Target: NUDIX domain-containing protein from Frischella (the sequence may be one domain of it): MQTNKKFRVAAVIENRYGEYLFMRENDDDYLILPGGEKENNEDYMETCKRELLEELGIHINELVFLGLIENFYILNNQKIEETLVIFKGYYHNQLTYHEDNIKREFFWINIHSHAKHFKIKPSNIVNFLIQQKNYMVYREKI
Starting binder, a 91-residue minibinder: MKEILTADDFVELLDQLKKRISEDEELVFSIETEKKGKKYIFTIKGQGKISDKILDLVGEILVEIVKKKLPDGFSFEVNTVNSKGEKRRVN

The two are predicted to dock like this:
């Protein structure tokens, strides 16, 4: 079974109340962080900024590298090795952005009290945020 | 102030590390950076069951990455701290 490597970025956005931004795309039954795949002609910070503009219509000047999560899973009989590069930023205004052909709902969540009421992917992201330090998280086995 | 190490540098560190360890090795560590004048101090703190051997390897790789990025006139120091709190100088 051949391993397929993926490199993705995710943004952890905190508001003034200590809540974190998650989103649901279309009619999915789970929430995700804003983000996406890295393009060959950009670094990870540029990827993060591009995805925030595309998905949220916002610009955050002070994004800080937070760490890495490496996930191993099987999809369509392929082993996937995903490196998720995580940045943190702050945003305090209302999100009203609409992207054609994609329905996005935004949720500000207190991860210490309300996260358990939501199905969040990746499953370990809440624990990562609770333990939040500048550290490299390497491997999560399924 | 711009950090001397970027997300790309940490991805490179992970990539080099993975070439030297088995897929079964647990890897949980943090890297703290401090600047004192023209000196950068990096502290690699191991968590969980990460071995001293792997922490030393992380340190060696970080030294090589920092060497390539260090501004003229600057010096640097890399240290490890294992899960028992034992501190060791890498370079």
């Amino acid at each position: 079974m051949q391993t397929n490597k993926k490199f993705r970025v995710a943004a952890v956005i905190e508001n003034r109340y200590g809540e974190y931004l998650f989103m649901r795309e279309n009619d999915d039954d789970y929430l995700i962080l804003p983000g996406g795949e890295k393009e060959n002609n950009e670094d990870y910070m540029e990827t993060c900024k591009r995805e925030l503009l595309e998905e949220l219509g916002i610009h955050i000047n002070e994004l800080v590298f937070l760490g890495l999560i490496e996930n191993f899973y099987i999809l369509n009989n392929q082993k996937i090795e995903e490196t998720l590069v995580i940045f943190k930023g702050y945003y305090h205004n209302q999100l009203t952005y609409h992207e054609d052909n994609i329905k996005r709902e935004f949720f500000w969540i207190n991860i210490h009290s309300h996260a358990k009421h939501f199905k969040i992917k990746p499953s370990n992201i809440v624990n990562f945020l609770i333990q939040q330090k500048n550290y490299m998280v390497y491997r999560e086995k399924i | 102030m711009k950090e001397i190490l970027t997300a790309d540098d940490f991805v490179e560190l992970l990539d080099q590390l993975k070439k030297r360890i088995s897929e079964d090795e647990e890897l949980v560590f943090s890297i703290e950076t401090e600047k004192k004048g023209k000196k950068y101090i990096f502290t690699i703190k191991g968590q969980g069951k990460i071995s001293d051997k792997i922490l030393d390897l992380v340190g060696e790789i970080l030294v090589e990455i920092v060497k390539k990025k260090l501004p003229d006139g600057f010096s640097f120091e890399v240290n490890t701290v294992n899960s028992k709190g034992e501190k060791r100088r890498v370079n």

Every structure and binding effect below is computed, not measured; plausible as they may be, they remain predictions.

Trial 1: D8Y + F10D

Both positions sit on the binder's first helix. Asp8 lies against the target's Tyr44, with its negative charge close to that of the target's Asp43. Phe10 covers the target's Phe65. Could you give a verdict on D8Y + F10D: a help, a hindrance, or neither for predicted binding?

Prediction: A hindrance, and a large one. The replacements are dropped. The model no longer settles on a way for the binder to sit, so no new contacts can be read. A likely reason is that F10D puts a negative charge where an aromatic ring had rested on Phe65, though D8Y may share the blame.

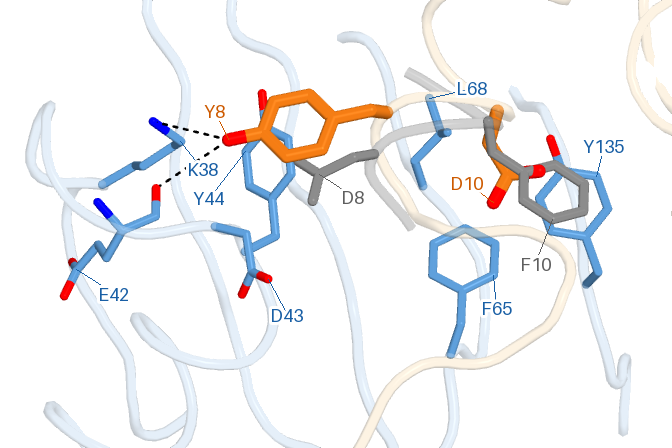
Close-up of D8Y + F10D, with the old side chains in gray, the new ones in orange and target residues including Asp43, Tyr44, Phe65 and Leu68 in blue. In every panel, a dashed line is a polar contact in that particular model; only those that persist from model to model count as bonds in the text.

Trial 2: F10L + E23Q

Phe10 again starts out on the target's Phe65. Glu23, in a loop after the helix, uses its backbone to hydrogen-bond with the target's Arg139 and Lys141. Which better describes the F10L + E23Q variant: a stronger predicted binder than the working design, or a weaker one?

Prediction: A weaker one, so the working design stays as it is. Leu10 still reaches Phe65, and Gln23 now touches the target's Phe72 while its backbone keeps only the bond to Arg139. Nearby, the binder's Val11 loses the target's Leu68. These losses fit the result, but the contacts don't show which replacement is responsible.

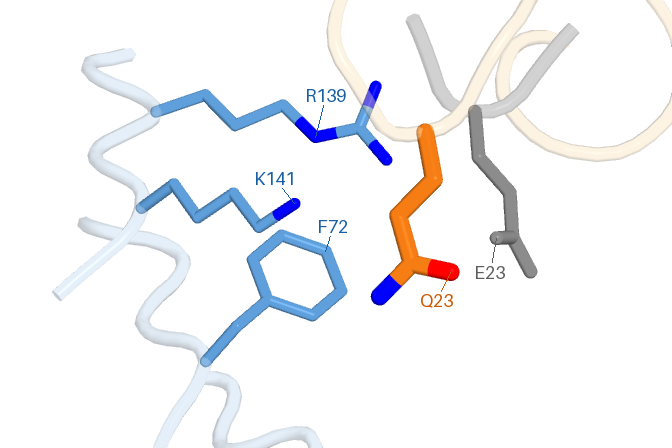
Close-up of E23Q with the target's Phe72, Arg139 and Lys141.

Trial 3: D8A + F10N + L27V

On the helix, Asp8 touches the target's Tyr44 near Asp43, and Phe10 touches Phe65. Leu27, on the binder's first strand, only grazes the target's Val137, Tyr138 and Arg139. What happens to predicted binding in the D8A + F10N + L27V variant?

Prediction: It likely stays put, and the replacements are not carried forward. Ala8 still meets Tyr44, Asn10 still meets Phe65, and Val27 has the same light contacts as Leu27. The binder's Ala7 also gains Tyr44. With the old contacts largely kept, little change is a reasonable result, though opposing effects could be hidden within the trio.

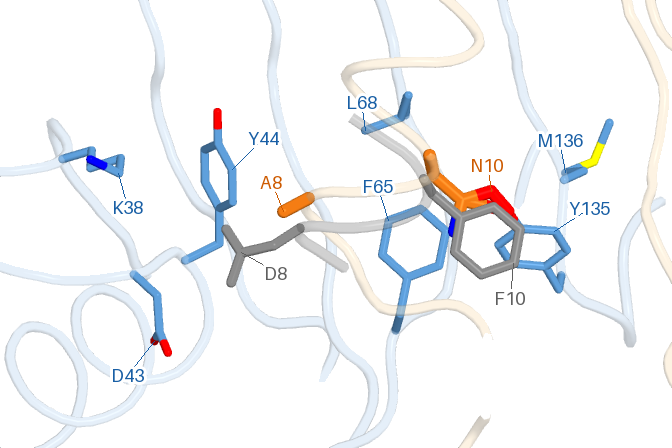
Close-up of D8A + F10N with target residues including Asp43, Tyr44, Phe65 and Leu68.

Trial 4: A7M + K18V

Ala7, near the start of the helix, nestles against the target's Phe65 and Phe87. Lys18, near the helix's far end, lies along the target's Glu70 and forms salt bridges with Glu70 and Glu81. Briefly: A7M + K18V and predicted binding?

Prediction: Impairs it, by a large margin, and the working design is unchanged. No dependable placement emerges for the variant, so its contacts stay unknown. One probable factor is charge: valine cannot form the salt bridges that Lys18 makes with two acidic target residues. The larger Met7 may matter too, and the trial cannot separate them.

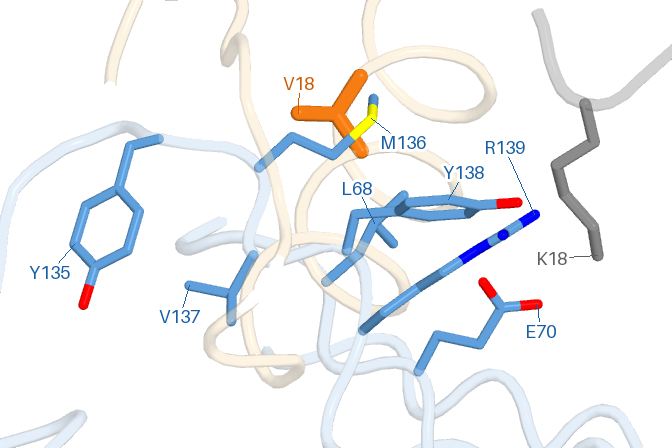
Close-up of K18V, the variant laid onto the earlier design's pose, with target residues including Leu68, Glu70 and Val137.

Trial 5: E23Q + L27A

The loop residue Glu23 offers backbone hydrogen bonds to the target's Arg139 and Lys141. Leu27, on the first strand, lightly meets Val137, Tyr138 and Arg139. Is E23Q + L27A a help, a hindrance, or neither for predicted binding?

Prediction: Neither, really, and the working design stands. Gln23 trades its backbone bonds for contact with the target's Phe72, while Ala27 gains a backbone-to-backbone hydrogen bond with Tyr138. Elsewhere, the binder's Leu14 reaches Glu70 and Lys18 reaches Glu81, but Val11 loses Leu68. Gains and losses may simply offset each other.

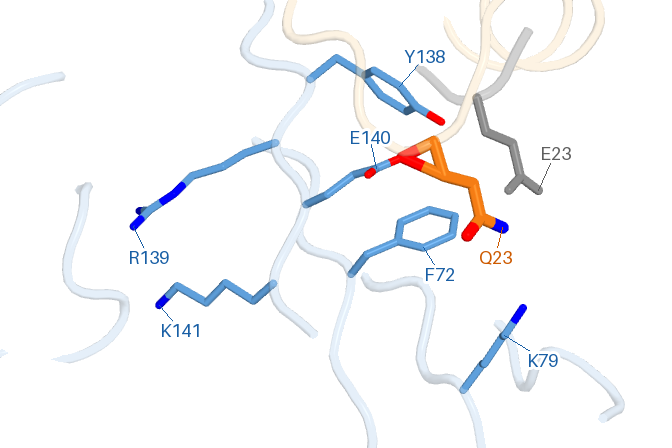
Close-up of E23Q with target residues including Phe72, Lys79, Arg139 and Lys141.

Trial 6: E25D + I31V

Glu25 sits in the loop before the first strand and only brushes the target's Arg139. Ile31, on that strand, shares a backbone-to-backbone hydrogen bond with the target's Asn134. Which better describes the E25D + I31V variant: a stronger predicted binder than the working design, or a weaker one?

Prediction: A stronger binder. Both replacements are carried forward. Yet Asp25 has no lasting contact with the target, and Val31 is left with only a light touch on Asn134. The contacts don't explain the gain, and nothing here says which replacement brings it.

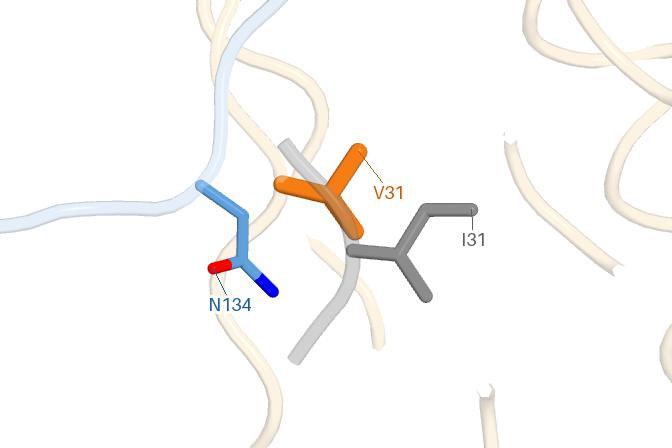
Close-up of I31V with the target's Asn134.

Trial 7: L13N + E32G

Leu13 is on the first helix and Glu32 on the first strand. Neither has a lasting contact with the target in the working design. What happens to predicted binding in the L13N + E32G variant?

Prediction: It likely goes down, and far. The replacements are set aside. Asn13 and Gly32 don't touch the target either, but the whole binder settles differently on it: Val11 loses the target's Leu68 and Lys18 loses its packing on Glu70. Since neither position meets the target, the harm may come from within the binder, where polar Asn13 is a poor match for greasy Leu13.

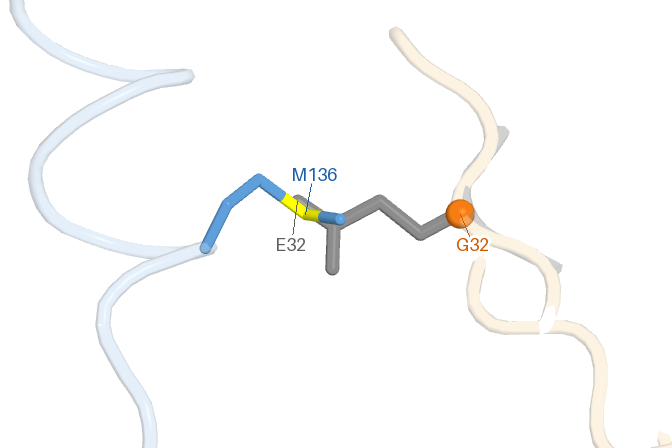
Close-up of E32G, the old binder laid onto the new pose, with the target's Met136.

Trial 8: A7R + F10G + V28L

On the helix, Ala7 rests between the target's Phe65 and Phe87, and Phe10 covers Phe65 and Leu68. On the first strand, Val28 lightly meets Met136 and Val137. Briefly: A7R + F10G + V28L and predicted binding?

Prediction: Impairs it severely, so the working design remains. The modelled complex is too uncertain to supply new contacts. Size offers a likely reason: arginine is far larger than the alanine that sat beside two phenylalanines. Losing the Phe10 ring could add to the damage.

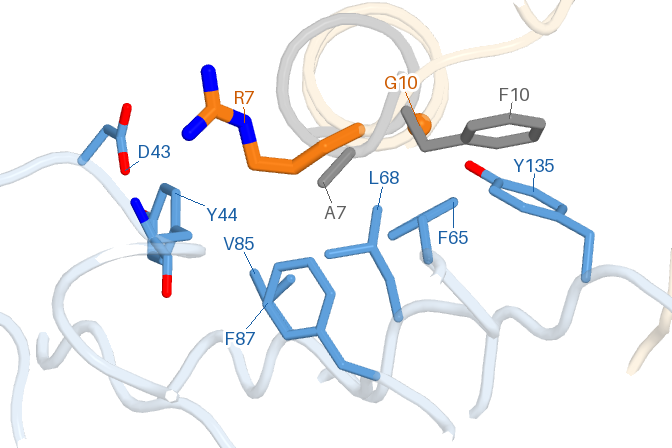
Close-up of A7R + F10G with target residues including Tyr44, Phe65, Leu68 and Phe87.

Trial 9: L14F + K18D

Leu14, midway along the helix, lies on the target's Leu68 and Glu70. Lys18, one turn further on, pairs its charge with Glu70 and Glu81. What is your verdict on L14F + K18D: a help, a hindrance, or neither for predicted binding?

Prediction: A hindrance; neither replacement is kept. Phe14 touches Glu70 and Val137 but no longer Leu68. Asp18 forms a salt bridge with the target's Arg139, yet now sits near Glu70 and Glu81 with the same charge as both. That repulsion is a likely cause. The binder's Val11 also loses Leu68, and Glu23 loses Phe72.

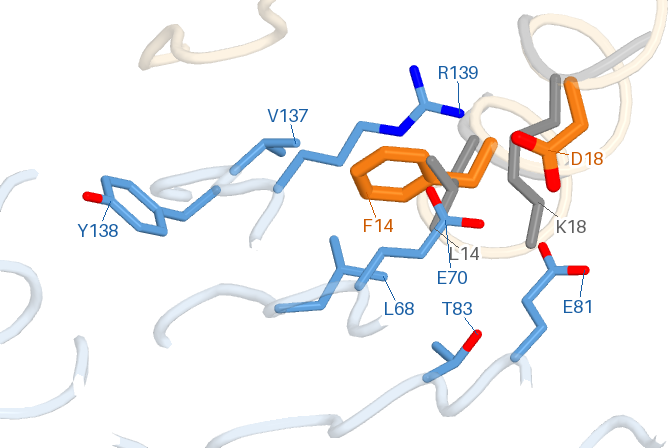
Close-up of L14F + K18D with target residues including Leu68, Glu70, Glu81 and Arg139.

Trial 10: L14I + I21V + E23R + V31L

Leu14 covers the target's Leu68 and Glu70. Ile21, in the loop, has no lasting contact. Glu23 touches Phe72 and forms a salt bridge with Lys79, although Glu81 is close by with a like charge. Val31, on the strand, just meets Asn134. Is this four-part variant predicted to be a stronger binder than the working design, or a weaker one?

Prediction: A weaker one, and the working design is kept. Ile14 adds Val137 to its contacts, Val21 grazes Arg139, and Leu31 gains backbone bonds with Asn134 and Tyr135. Arg23 keeps only a backbone bond to Arg139. Placing a positive charge near Lys79 may count against the variant, but four replacements leave the cause open.

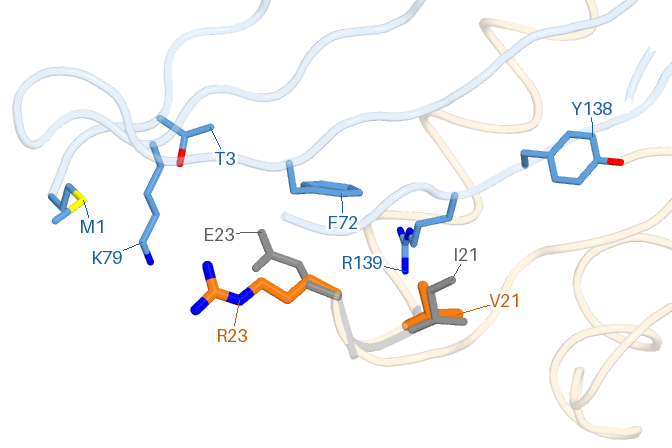
Close-up of I21V + E23R with target residues including Phe72, Lys79, Tyr138 and Arg139.

Trial 11: F10I + D25M + L27N + F29Y

Phe10 covers the target's Phe65 and Leu68 from the helix. Asp25, in the loop, has no lasting contact. On the first strand, Leu27 skims Met136, Val137 and Tyr138, and Phe29 skims Asn134, Tyr135 and Met136. What happens to predicted binding with F10I + D25M + L27N + F29Y?

Prediction: It likely drops a long way, and none of the four is adopted. The model can't place this variant reliably, so its contacts are not known. Polar Asn27 in place of greasy Leu27, next to Met136 and Val137, is one possible reason among several.

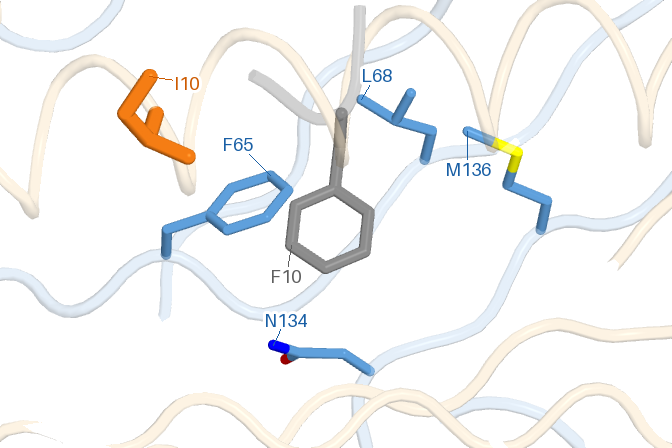
Close-up of F10I, the variant laid onto the earlier design's pose, with the target's Phe65, Leu68, Asn134 and Met136.

Trial 12: E23D + D25V + F29Y

Glu23 touches the target's Phe72 and bridges to Lys79, with Glu81 nearby. Asp25 has no lasting contact, and Phe29 makes light contact with Asn134, Tyr135 and Met136. Briefly: E23D + D25V + F29Y and predicted binding?

Prediction: No real effect, and the working design goes on unchanged. Asp23 keeps Phe72 and gains a backbone bond to Lys141, but loses the Lys79 salt bridge. Val25 gains a backbone bond to Arg139, and Tyr29 rests on Val137. Val11 picks up the target's Phe7 as Phe10 loses Leu68. A balance of gains and losses would fit this result.

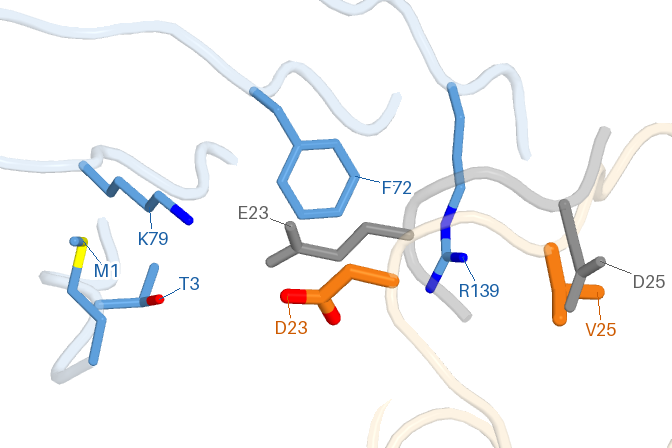
Close-up of E23D + D25V with target residues including Phe72, Lys79 and Arg139.

Trial 13: A7V + F29H

Ala7 sits on the helix against the target's Phe65 and Phe87. Phe29, on the strand, lightly meets Asn134, Tyr135 and Met136. Would you call A7V + F29H a help, a hindrance, or neither for predicted binding?

Prediction: A hindrance, again a large one, and the working design holds. No trustworthy arrangement comes out of the model. Valine is only modestly bigger than alanine, but a tight spot beside two phenylalanines may not have room for it. F29H remains a possible cause as well.

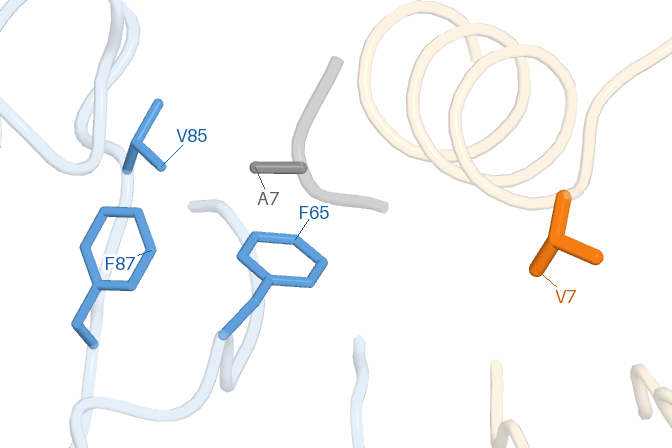
Close-up of A7V, the variant laid onto the earlier design's pose, with the target's Phe65, Val85 and Phe87.

Trial 14: M1S + D8E + E26V + Q47Y

Met1, at the binder's start, and Glu26, in the loop, have no lasting contact. Asp8, on the helix, lies on the target's Tyr44. Gln47, on the second strand, barely meets Gln131. Which better describes this variant: a stronger predicted binder than the working design, or a weaker one?

Prediction: A stronger binder, and all four replacements are carried forward. Glu8 stays on Tyr44 and its side chain hydrogen-bonds to that residue's backbone, despite the like charge of Asp43. Tyr47 now lies against Lys133, and Val26 grazes Arg139 and Glu140. Ser1 touches nothing. Ala7 gains Tyr44 and Val11 gains Phe7. The added reach of Glu8 may help, but the credit can't be divided.

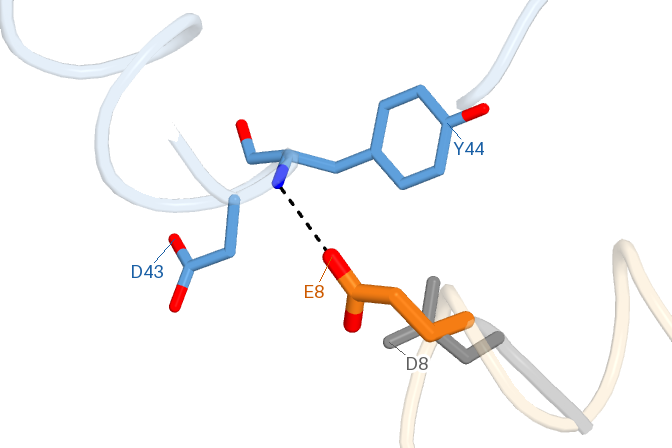
Close-up of D8E with the target's Asp43 and Tyr44.

Trial 15: L14Y + K18Q + D24L + V31M

Leu14 covers the target's Leu68, and Lys18 bridges to Glu70 and Glu81. Asp24, in the loop, forms a salt bridge with Lys141. Val31 shares a backbone-to-backbone hydrogen bond with Tyr135. What happens to predicted binding in the L14Y + K18Q + D24L + V31M variant?

Prediction: It likely falls sharply, so all four are left out. Tyr14 spreads over Leu68, Glu70 and Val137, Gln18 moves to Phe72, Leu24 touches nothing lasting, and Met31 pairs with Val137 instead. The binder shifts as a whole, and Phe10, Val11 and Ser22 each lose a contact. Removing charges that had paired with Glu70, Glu81 and Lys141 is a likely reason.

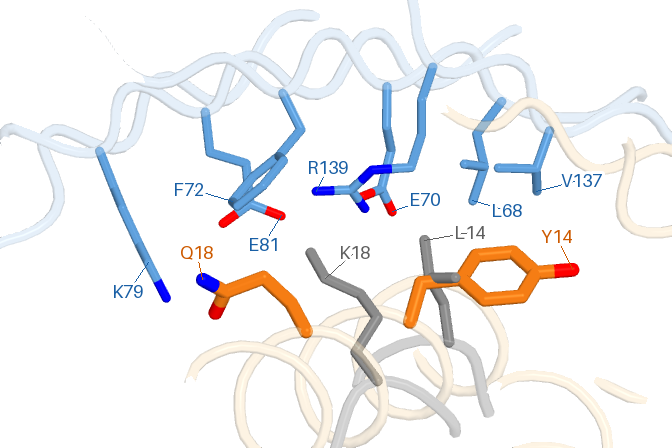
Close-up of L14Y + K18Q with target residues including Leu68, Glu70, Phe72 and Glu81.

Trial 16: D15M + K49D + D56L

Asp15, on the first helix, only grazes the target's Lys5. Lys49, in a loop, and Asp56, on the second helix, have no lasting contact. Briefly: D15M + K49D + D56L and predicted binding?

Prediction: Improves it, and all three replacements join the working design. Met15 now lies on the target's Phe7, a match of two greasy side chains that may well contribute. Asp49 and Leu56 still don't touch the target, so any part they play isn't visible in the contacts. Glu23 also gains a backbone bond to Arg139.

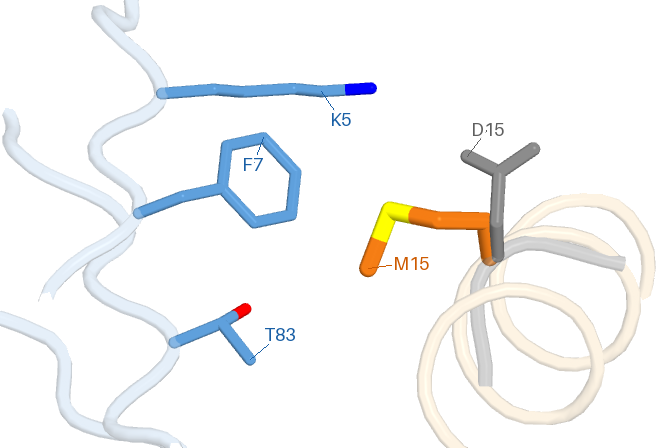
Close-up of D15M with the target's Lys5, Phe7 and Thr83.

The final design

The working design after trial 16 is the best overall, with predicted binding far stronger than the start. It combines the replacements from trials 6, 14 and 16: SKEILTAEDFVELLMQLKKRISEDDVLVFSVETEKKGKKYIFTIKGYGDISDKILLLVGEILVEIVKKKLPDGFSFEVNTVNSKGEKRRVN

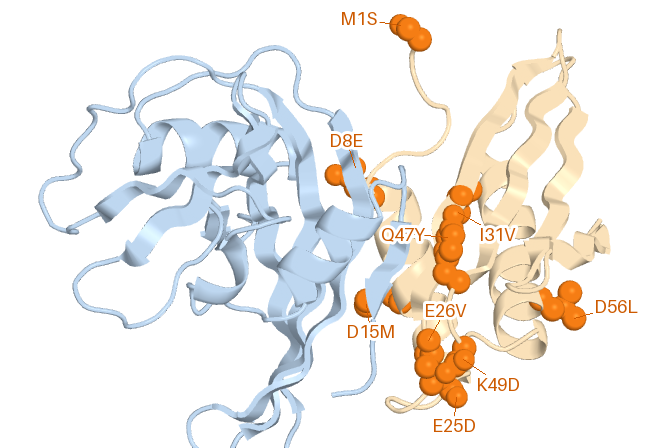
The whole final complex, target in pale blue and binder in pale orange, with the side chains that differ from the start as orange spheres.

What this target wants from a binder

The predictions favor a first helix with a greasy face and a positive charge near its end. Position 7 wants to stay small: Met, Arg and Val all appear in variants with large predicted losses, though never alone. Position 10 suits Phe, which covers the target's Phe65 and Leu68. Asp, Gly and Ile there accompany large losses and Leu a plain one, but Asn passes without clear cost, so the rule is not strict. Leu is the safest choice at 14, since Phe, Ile and Tyr all come with losses. Met at 15 can meet the target's Phe7.

Keep Lys at 18, facing the target's Glu70 and Glu81. Val, Asp and Gln all coincide with weaker predicted binding, each alongside other replacements. At 8, Glu looks promising and Ala tolerable, while Tyr appears only in a poor variant.

The loop and first strand lean on backbone hydrogen bonds, especially to the target's Arg139, Val137 and Tyr135. Position 23 accepts Asp, and Gln gives mixed results; Arg appears only in a weaker variant. At 27, Val and Ala are tolerated, but Asn is best avoided. Val at 31 looks preferable to Leu or Met. Tyr at 47, lying on Lys133 and Met136, is a reasonable addition.

Avoid bulk at 7, a lost or reversed charge at 18, and a negative charge at 10. Take care even away from the target, as with L13N + E32G. Most of these lessons come from combined replacements, so single changes would be the natural next check.